Q: What chemical problem does this site on the DUF5301 domain-containing protein from Anaerococcus pose?

A: A binder has to cover a greasy helix flanked by positive charges, while also fitting neighbouring loops and strands that offer aromatic rings, acidic groups and exposed backbone. All structures and binding effects here are computed, not measured.

Q: The target sequence is: MTKNKKWIMLITIIVGIFLIRNYNLHPRHAKIPKLENIIKITLIDINNGKGVKKITIDKKSDVNKFLDILKKSKKTNEYSVSDLPNKDRYTIVMFKLSEGGKIINSIYEENNSVYFEQAYYGIFKLDYENTEELKKTIDNKGKKQDILVNIDDIFKDDF

The starting design, a helical minibinder of 87 residues, is: SKEAIVAFIEEVIEDLIDDLQKAIDKEKDEENKKFLEERKKIAERAKFFLKTKKENGEEVDLEEIYNVASEIVYLKGQLQMFIERNQ

Structure prediction before any mutation:
């Protein structure tokens, strides 16, 4: 298949899915991993393209509290059109899975609201109370470590 | 099938990465090269997203397919506009 035919087919796929969306395929809730499948949550604060802080939450009760807060988030009308927020400051949220692999999401703040973005799936808003509870969980339960790494390094290995 | 659509999208991403690399190899202006390299990194992360789904044994949702494909078309458009401006 020629490159031009591939691009036409890709656009056709996009249009097809757009039409199906009118048939009620919009996600309603964040896709939160099950607690038993998670070894730990790693948060990486990003500032101007660099990871500057690493926060680890690995106690099961603390992981569960973090997940419960995210489950209360509400779907916005915004689309997640990239893997990472196009912002100078945000937090990578990495779920390390027990069977291997990881899930990478993000959290960012905009207009005094905190948003949880699942790459290419959806953007979810935390209300004020859930935002404060999330911040307390991170501050009180996270093992904090100052770092300085490029984003590419965060995606590479057992980071 | 979703698996066939994902495999097709991965192929299109590879074609885009190759096209971006050819443009980078030809480019002499450092600002233009940086622009192209940033677009290539975005395409590479989209590829990595799809690979990660396979590695996790996760199905790629229709919403995810839509948004990944849309980003790849957008990146293609950015590359095409770049080529037309620099002729």
């Amino acid at each position: 298949m020629t490159k031009n035919k591939k691009w036409i087919m890709l656009i056709t796929i996009i249009v097809g899915i757009f039409l199906i969306r009118n048939y009620n395929l919009h996600p309603r809730h964040a896709k939160i991993p099950k607690l038993e499948n998670i070894i730990k949550i790693t948060l990486i604060d990003i500032n101007n393209g660099k990871g500057v802080k690493k926060i680890t939450i690995d106690k099961k009760s603390d992981v569960n509290k973090f997940l419960d807060i995210l489950k209360k988030s509400k779907k916005t009308n915004e689309y997640s059109v990239s893997d990472l927020p196009n912002k100078d400051r945000y937090t990578i949220v990495m779920f390390k899975l027990s069977e291997g692999g990881k899930i990478i999401n993000s959290i960012y703040e905009e207009n005094n609201s905190v948003y949880f973005e699942q790459a290419y799936y959806g953007i979810f808003k935390l209300d004020y109370e859930n935002t404060e509870e999330l911040k307390k969980t991170i501050d009180n339960k996270g093992k904090k470590q100052d770092i300085l790494v490029n984003i590419d390094d965060i995606f590479k290995d057992d980071f | 099938s979703k698996e066939a659509i994902v495999a097709f999208i991965e192929e299109v991403i590879e074609d885009l990465i190759d096209d971006l690399q050819k443009a980078i190899d030809k480019e002499k202006d450092e600002e233009n090269k940086k622009f192209l390299e940033e677009r290539k990194k975005i395409a590479e992360r989209a590829k990595f997203f799809l690979k990660t789904k396979k590695e996790n044994g996760e199905e790629v949702d229709l919403e995810e397919i839509y948004n990944v494909a849309s980003e790849i078309v957008y990146l293609k458009g950015q590359l095409q506009m770049f080529i037309e401006r620099n002729q």

Taking each step against the parent, meaning the best design so far, how does p.Glu63Gln in the binder's third helix change binding?

A: It is predicted to leave binding as is. Glu63 forms a salt bridge with target Arg21 and rests against Tyr121, whereas neutral Gln touches Tyr79 instead. Other contacts rearrange too, which may offset the lost charge pair.

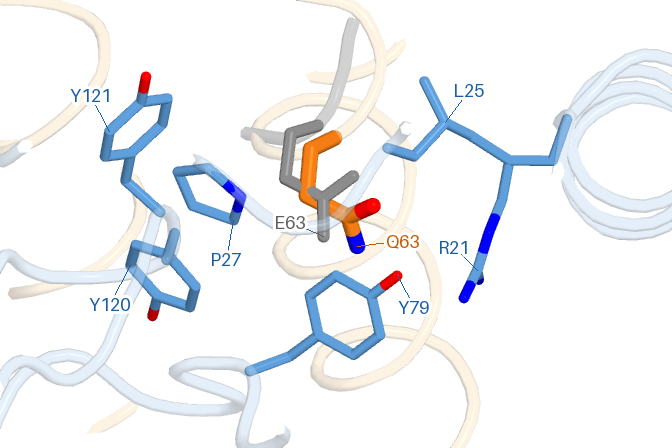
The p.Glu63Gln site near target Arg21, Tyr79 and Tyr121, with the old side chain gray, the new one orange and target residues blue. Dashes in these pictures mark polar contacts in a single prediction; the text counts only contacts that most of the models share.

Q: How would binding shift with p.Phe48Asn, in the second helix?

A: It would probably not shift. Phe48 lies against target Phe155, while the small, polar Asn finds no lasting partner. That aromatic pairing appears dispensable.

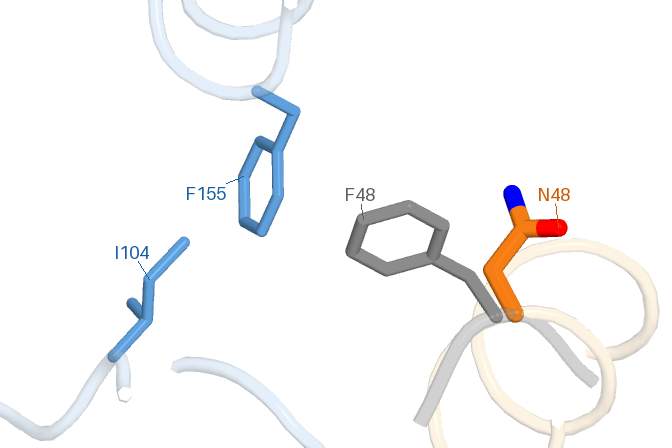
The p.Phe48Asn site with target Ile104 and Phe155.

Q: Is the interaction likely to be reinforced by p.Phe8Tyr, in the first helix?

A: No, it is likely left as is. Both rings cover target Lys6, Met9, Leu10 and Ile13. Tyr adds a hydrogen bond to the Lys6 backbone, perhaps worth little more than the bond to water it displaces.

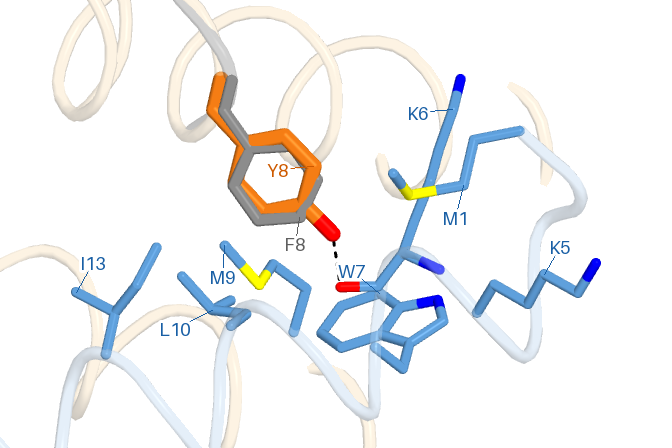
The p.Phe8Tyr site with target Lys6, Met9, Leu10 and Ile13.

Q: Good or bad for binding: p.Leu16Trp, also in the first helix?

A: Bad, according to the prediction. Leu16 has no consistent target contact in this parent, and Trp reaches target Trp7. That gain does not explain the decline, though the bulky ring may crowd nearby side chains. Leu stays.

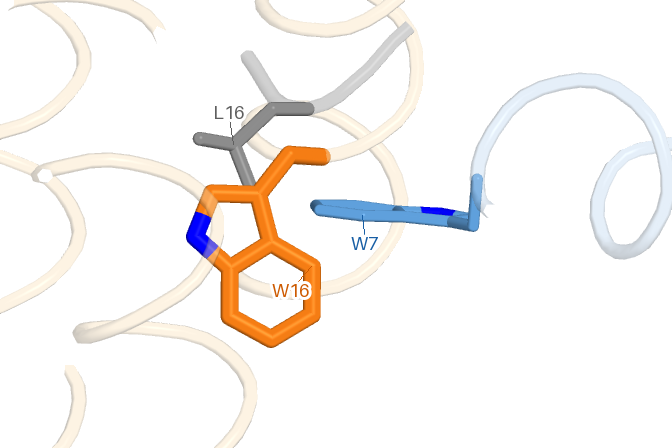
The p.Leu16Trp site with target Trp7.

Q: What does p.Asn56His, in the second helix, do to binding?

A: Predicted binding stays about level. Asn56 touches target Leu97 and hydrogen-bonds to the Lys102 backbone. His keeps Leu97, adds Gly101 and bonds to the Gly100 backbone instead, apparently an even trade.

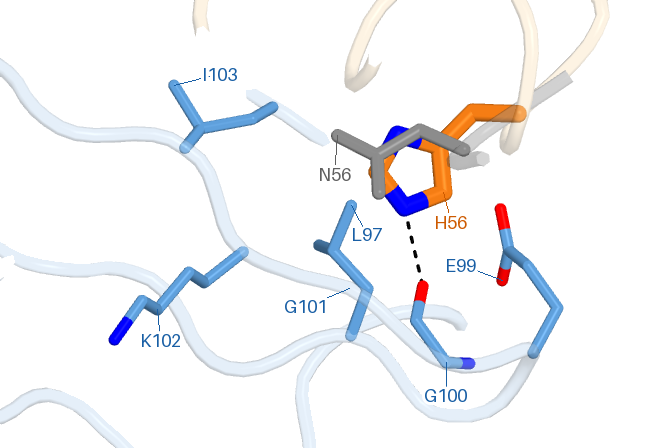
The p.Asn56His site with target Leu97, Gly100, Gly101 and Lys102.

Q: How would binding respond to p.Ile72Val, in the third helix?

A: It would probably hold steady. Ile72 sits against target Trp7, and the shorter Val touches both Trp7 and Leu10. Either branched hydrophobic side chain seems adequate.

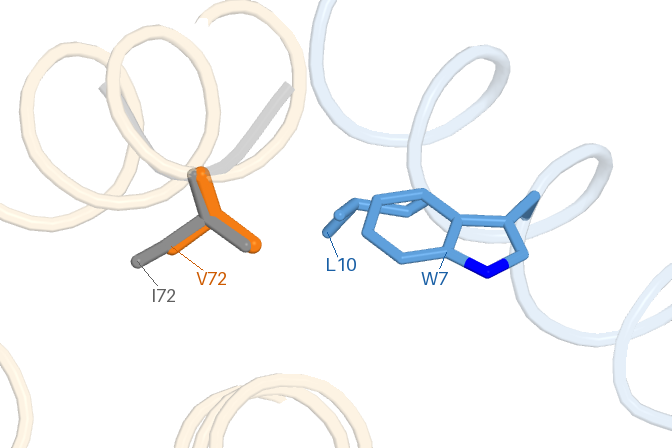
The p.Ile72Val site with target Trp7 and Leu10.

Q: Is p.Tyr66Trp, on the same helix, likely to reinforce the interaction?

A: No, it likely makes little difference. Tyr66 nestles among target Ile14, Ile17, Phe18, Arg21 and Tyr79. Trp keeps these neighbours and adds a hydrogen bond to the Ile14 backbone, but Tyr may already cover the patch well enough.

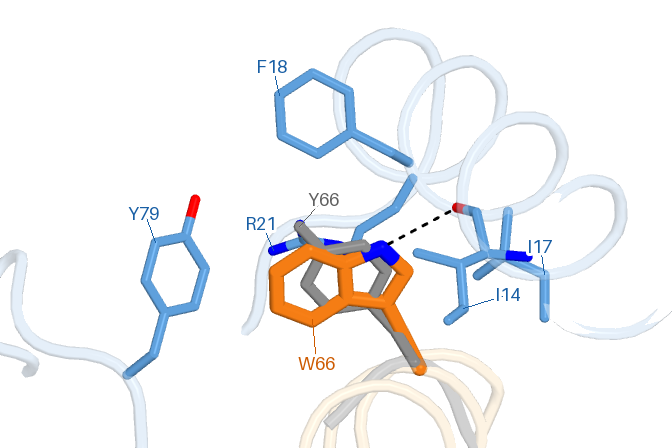
The p.Tyr66Trp site with target Ile14, Ile17, Phe18, Arg21 and Tyr79.

Q: Good or bad for binding: p.Asn67Asp, next door?

A: Very bad, in the prediction. Asn67 fits against target Ser80 and Tyr120 and hydrogen-bonds to the Tyr120 backbone. With Asp, no reliable bound arrangement emerges. Asp has nearly the same shape, so the likely cause is exchanging a hydrogen-bond donor for a negative charge in a sheltered spot. Asn stays.

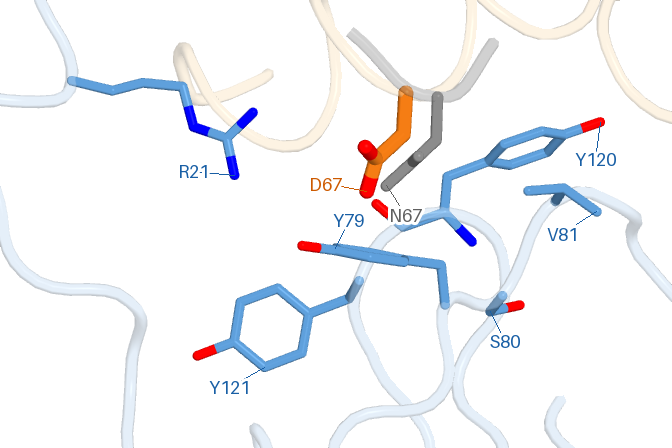
The p.Asn67Asp site with target Ser80, Tyr120 and Tyr121.

Q: How does p.Ile9Arg, in the first helix, change binding?

A: It sharply erodes predicted binding. Ile9 only grazes target Leu10, yet the Arg variant cannot be placed on the target with confidence. So slight a contact explains little. A long, charged side chain may suit the greasy surroundings poorly or disturb the binder's own packing. Ile stays.

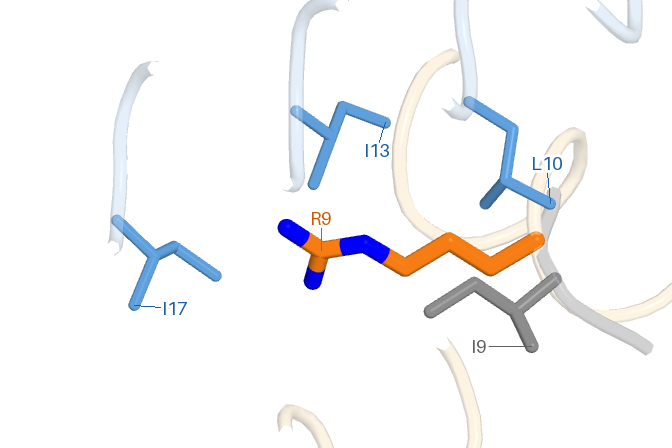
The p.Ile9Arg variant overlaid on the parent's pose, with target Leu10, Ile13 and Ile17.

Q: How would binding shift if the second helix took on p.Phe48Glu?

A: It would probably stay much the same. Like Asn, Glu gives up target Phe155 without finding another stable contact, again suggesting that this position contributes little.

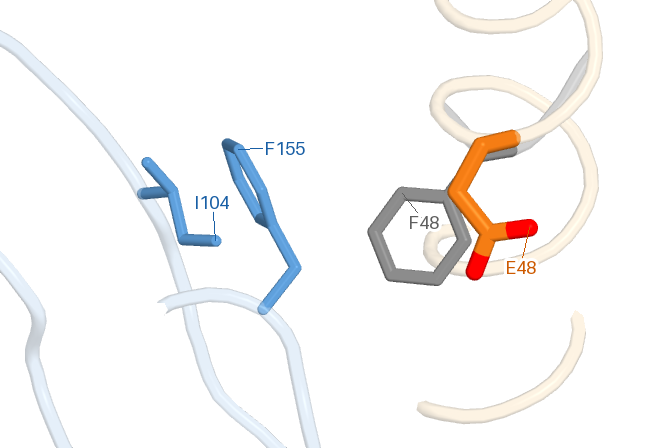
The p.Phe48Glu site with target Ile104 and Phe155.

Q: Is the interaction likely to be reinforced by p.Phe8Leu, in the first helix?

A: No, it is likely unchanged. Leu retains target Lys6, Met9 and Leu10 but loses Ile13, while binder Val12 picks up Lys6 and Leu10. Taken with Tyr, this suggests that hydrophobic cover is enough, with or without a ring.

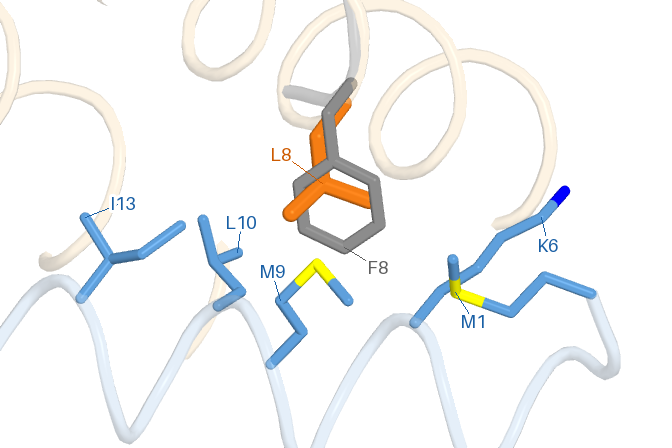
The p.Phe8Leu site with target Lys6, Met9, Leu10 and Ile13.

Q: Good or bad for binding: p.Glu71Trp, in the third helix?

A: Neither, as modelled. Glu71 touches target Ser82 and Tyr120 and hydrogen-bonds to Tyr120. Trp keeps the packing but loses the bond, and its larger surface may just make up the difference.

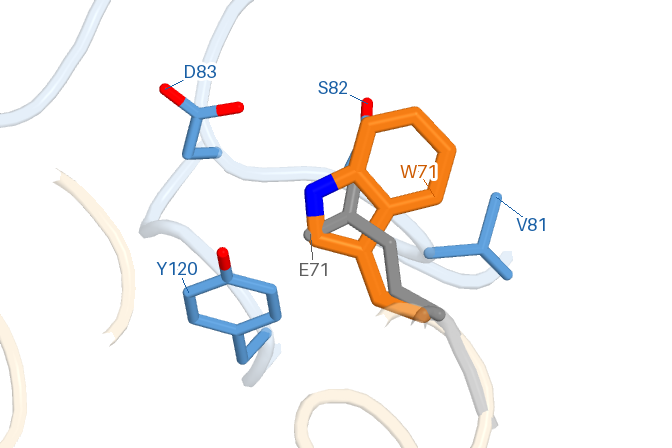
The p.Glu71Trp site with target Ser82, Asp83 and Tyr120.

Q: What does p.Val73Phe, further along that helix, do to binding?

A: It leaves predicted binding about where it is. Val73 meets target Trp7, Leu10 and Ile14, and Phe exchanges Trp7 for Ile11. The ring seems merely to cover a different part of the same greasy face.

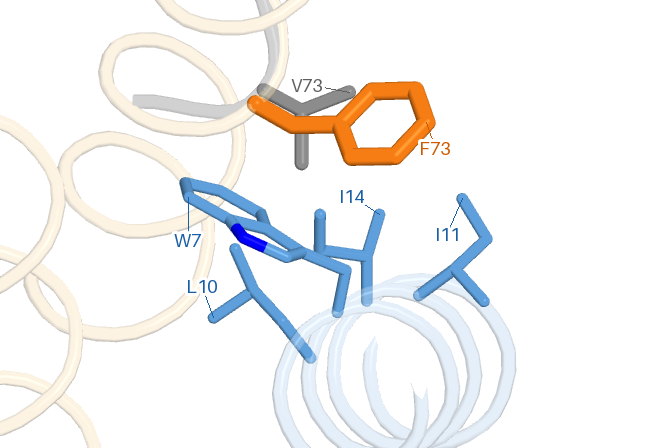
The p.Val73Phe site with target Trp7, Leu10, Ile11 and Ile14.

Q: How would binding shift with p.Thr52Gln, in the second helix?

A: It would probably strengthen. Thr52 hardly reaches target Lys102, while the longer Gln hydrogen-bonds to its backbone. Binder Phe48 also comes to rest on Lys102. The added reach plausibly secures this edge of the interface, although binder Glu71 now lies near the similarly charged target Asp83. This design becomes the parent.

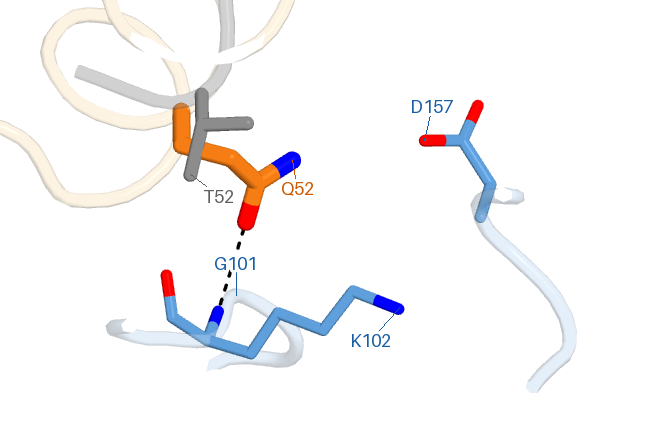
The p.Thr52Gln site with target Gly101, Lys102 and Asp157.

Q: Is the interaction likely to be reinforced by p.Lys76His, in the third helix?

A: No, it is likely on a par with the new parent. Both side chains lie against target Trp7, where a lysine's carbon chain seems to serve as well as a ring. Lys stays.

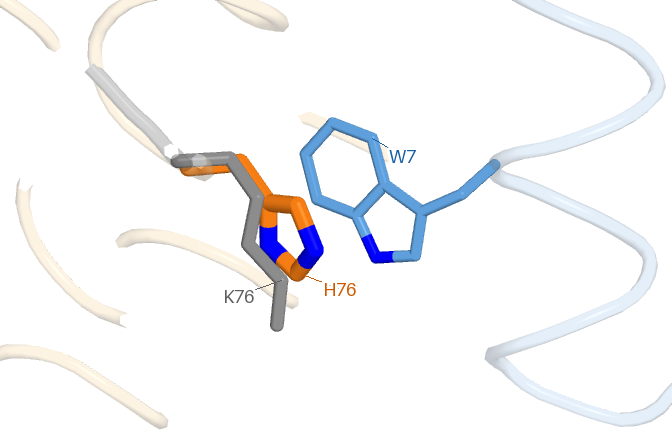
The p.Lys76His site with target Trp7.

Q: Good or bad for binding: p.Glu71His, on the same helix?

A: Good, by the prediction. His preserves the packing on target Ser82 and Tyr120 and the hydrogen bond to Tyr120, while removing the negative charge near Asp83. Trp, tried on the earlier parent, also removes the charge but sacrifices the bond, so the benefit probably comes from easing repulsion with the bond intact. The replacement is kept.

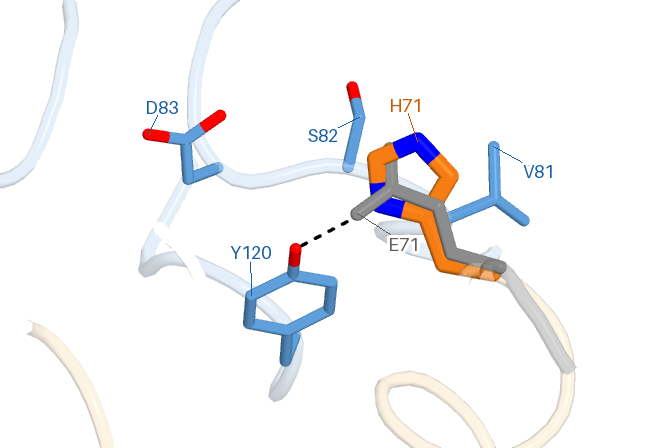
The p.Glu71His site with target Ser82, Asp83 and Tyr120.

Q: Which design is best overall?

A: The one carrying p.Thr52Gln + p.Glu71His, predicted to bind far better than the starting design, with a confidently modelled interface. Its sequence is: SKEAIVAFIEEVIEDLIDDLQKAIDKEKDEENKKFLEERKKIAERAKFFLKQKKENGEEVDLEEIYNVASHIVYLKGQLQMFIERNQ

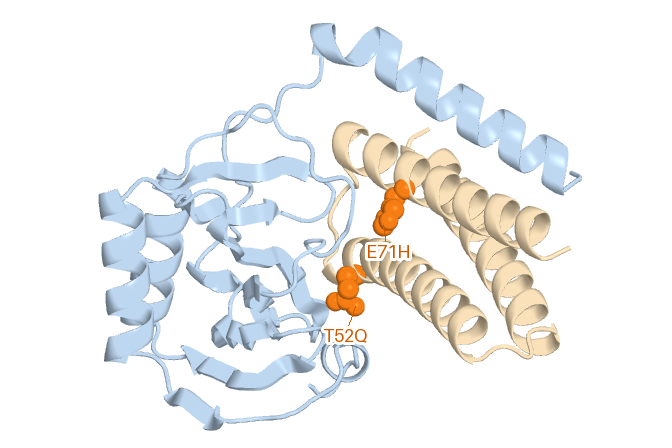
The whole final complex, with the target pale blue, the binder pale orange and the side chains from p.Thr52Gln + p.Glu71His as orange spheres.

Q: What does this target want from a binder?

A: The predictions favor hydrophobic cover for the target helix from Trp7 to Phe18, supplied by binder positions including 8, 66, 72 and 73. These tolerate some variation in size, but extra bulk brings no clear gain. Salt bridges flank the site, although the one from binder Glu63 appears expendable, as does the ring of Phe48.

The polar positions are more selective. The predictions favor Asn at binder position 67 to bond with the target's Tyr120 backbone, Gln at 52 to reach the Lys102 backbone, and His at 71 to bond with Tyr120 without repelling Asp83. They argue strongly against Asp at 67 and Arg at 9, and also against Trp at 16, so even binder positions with little target contact need care.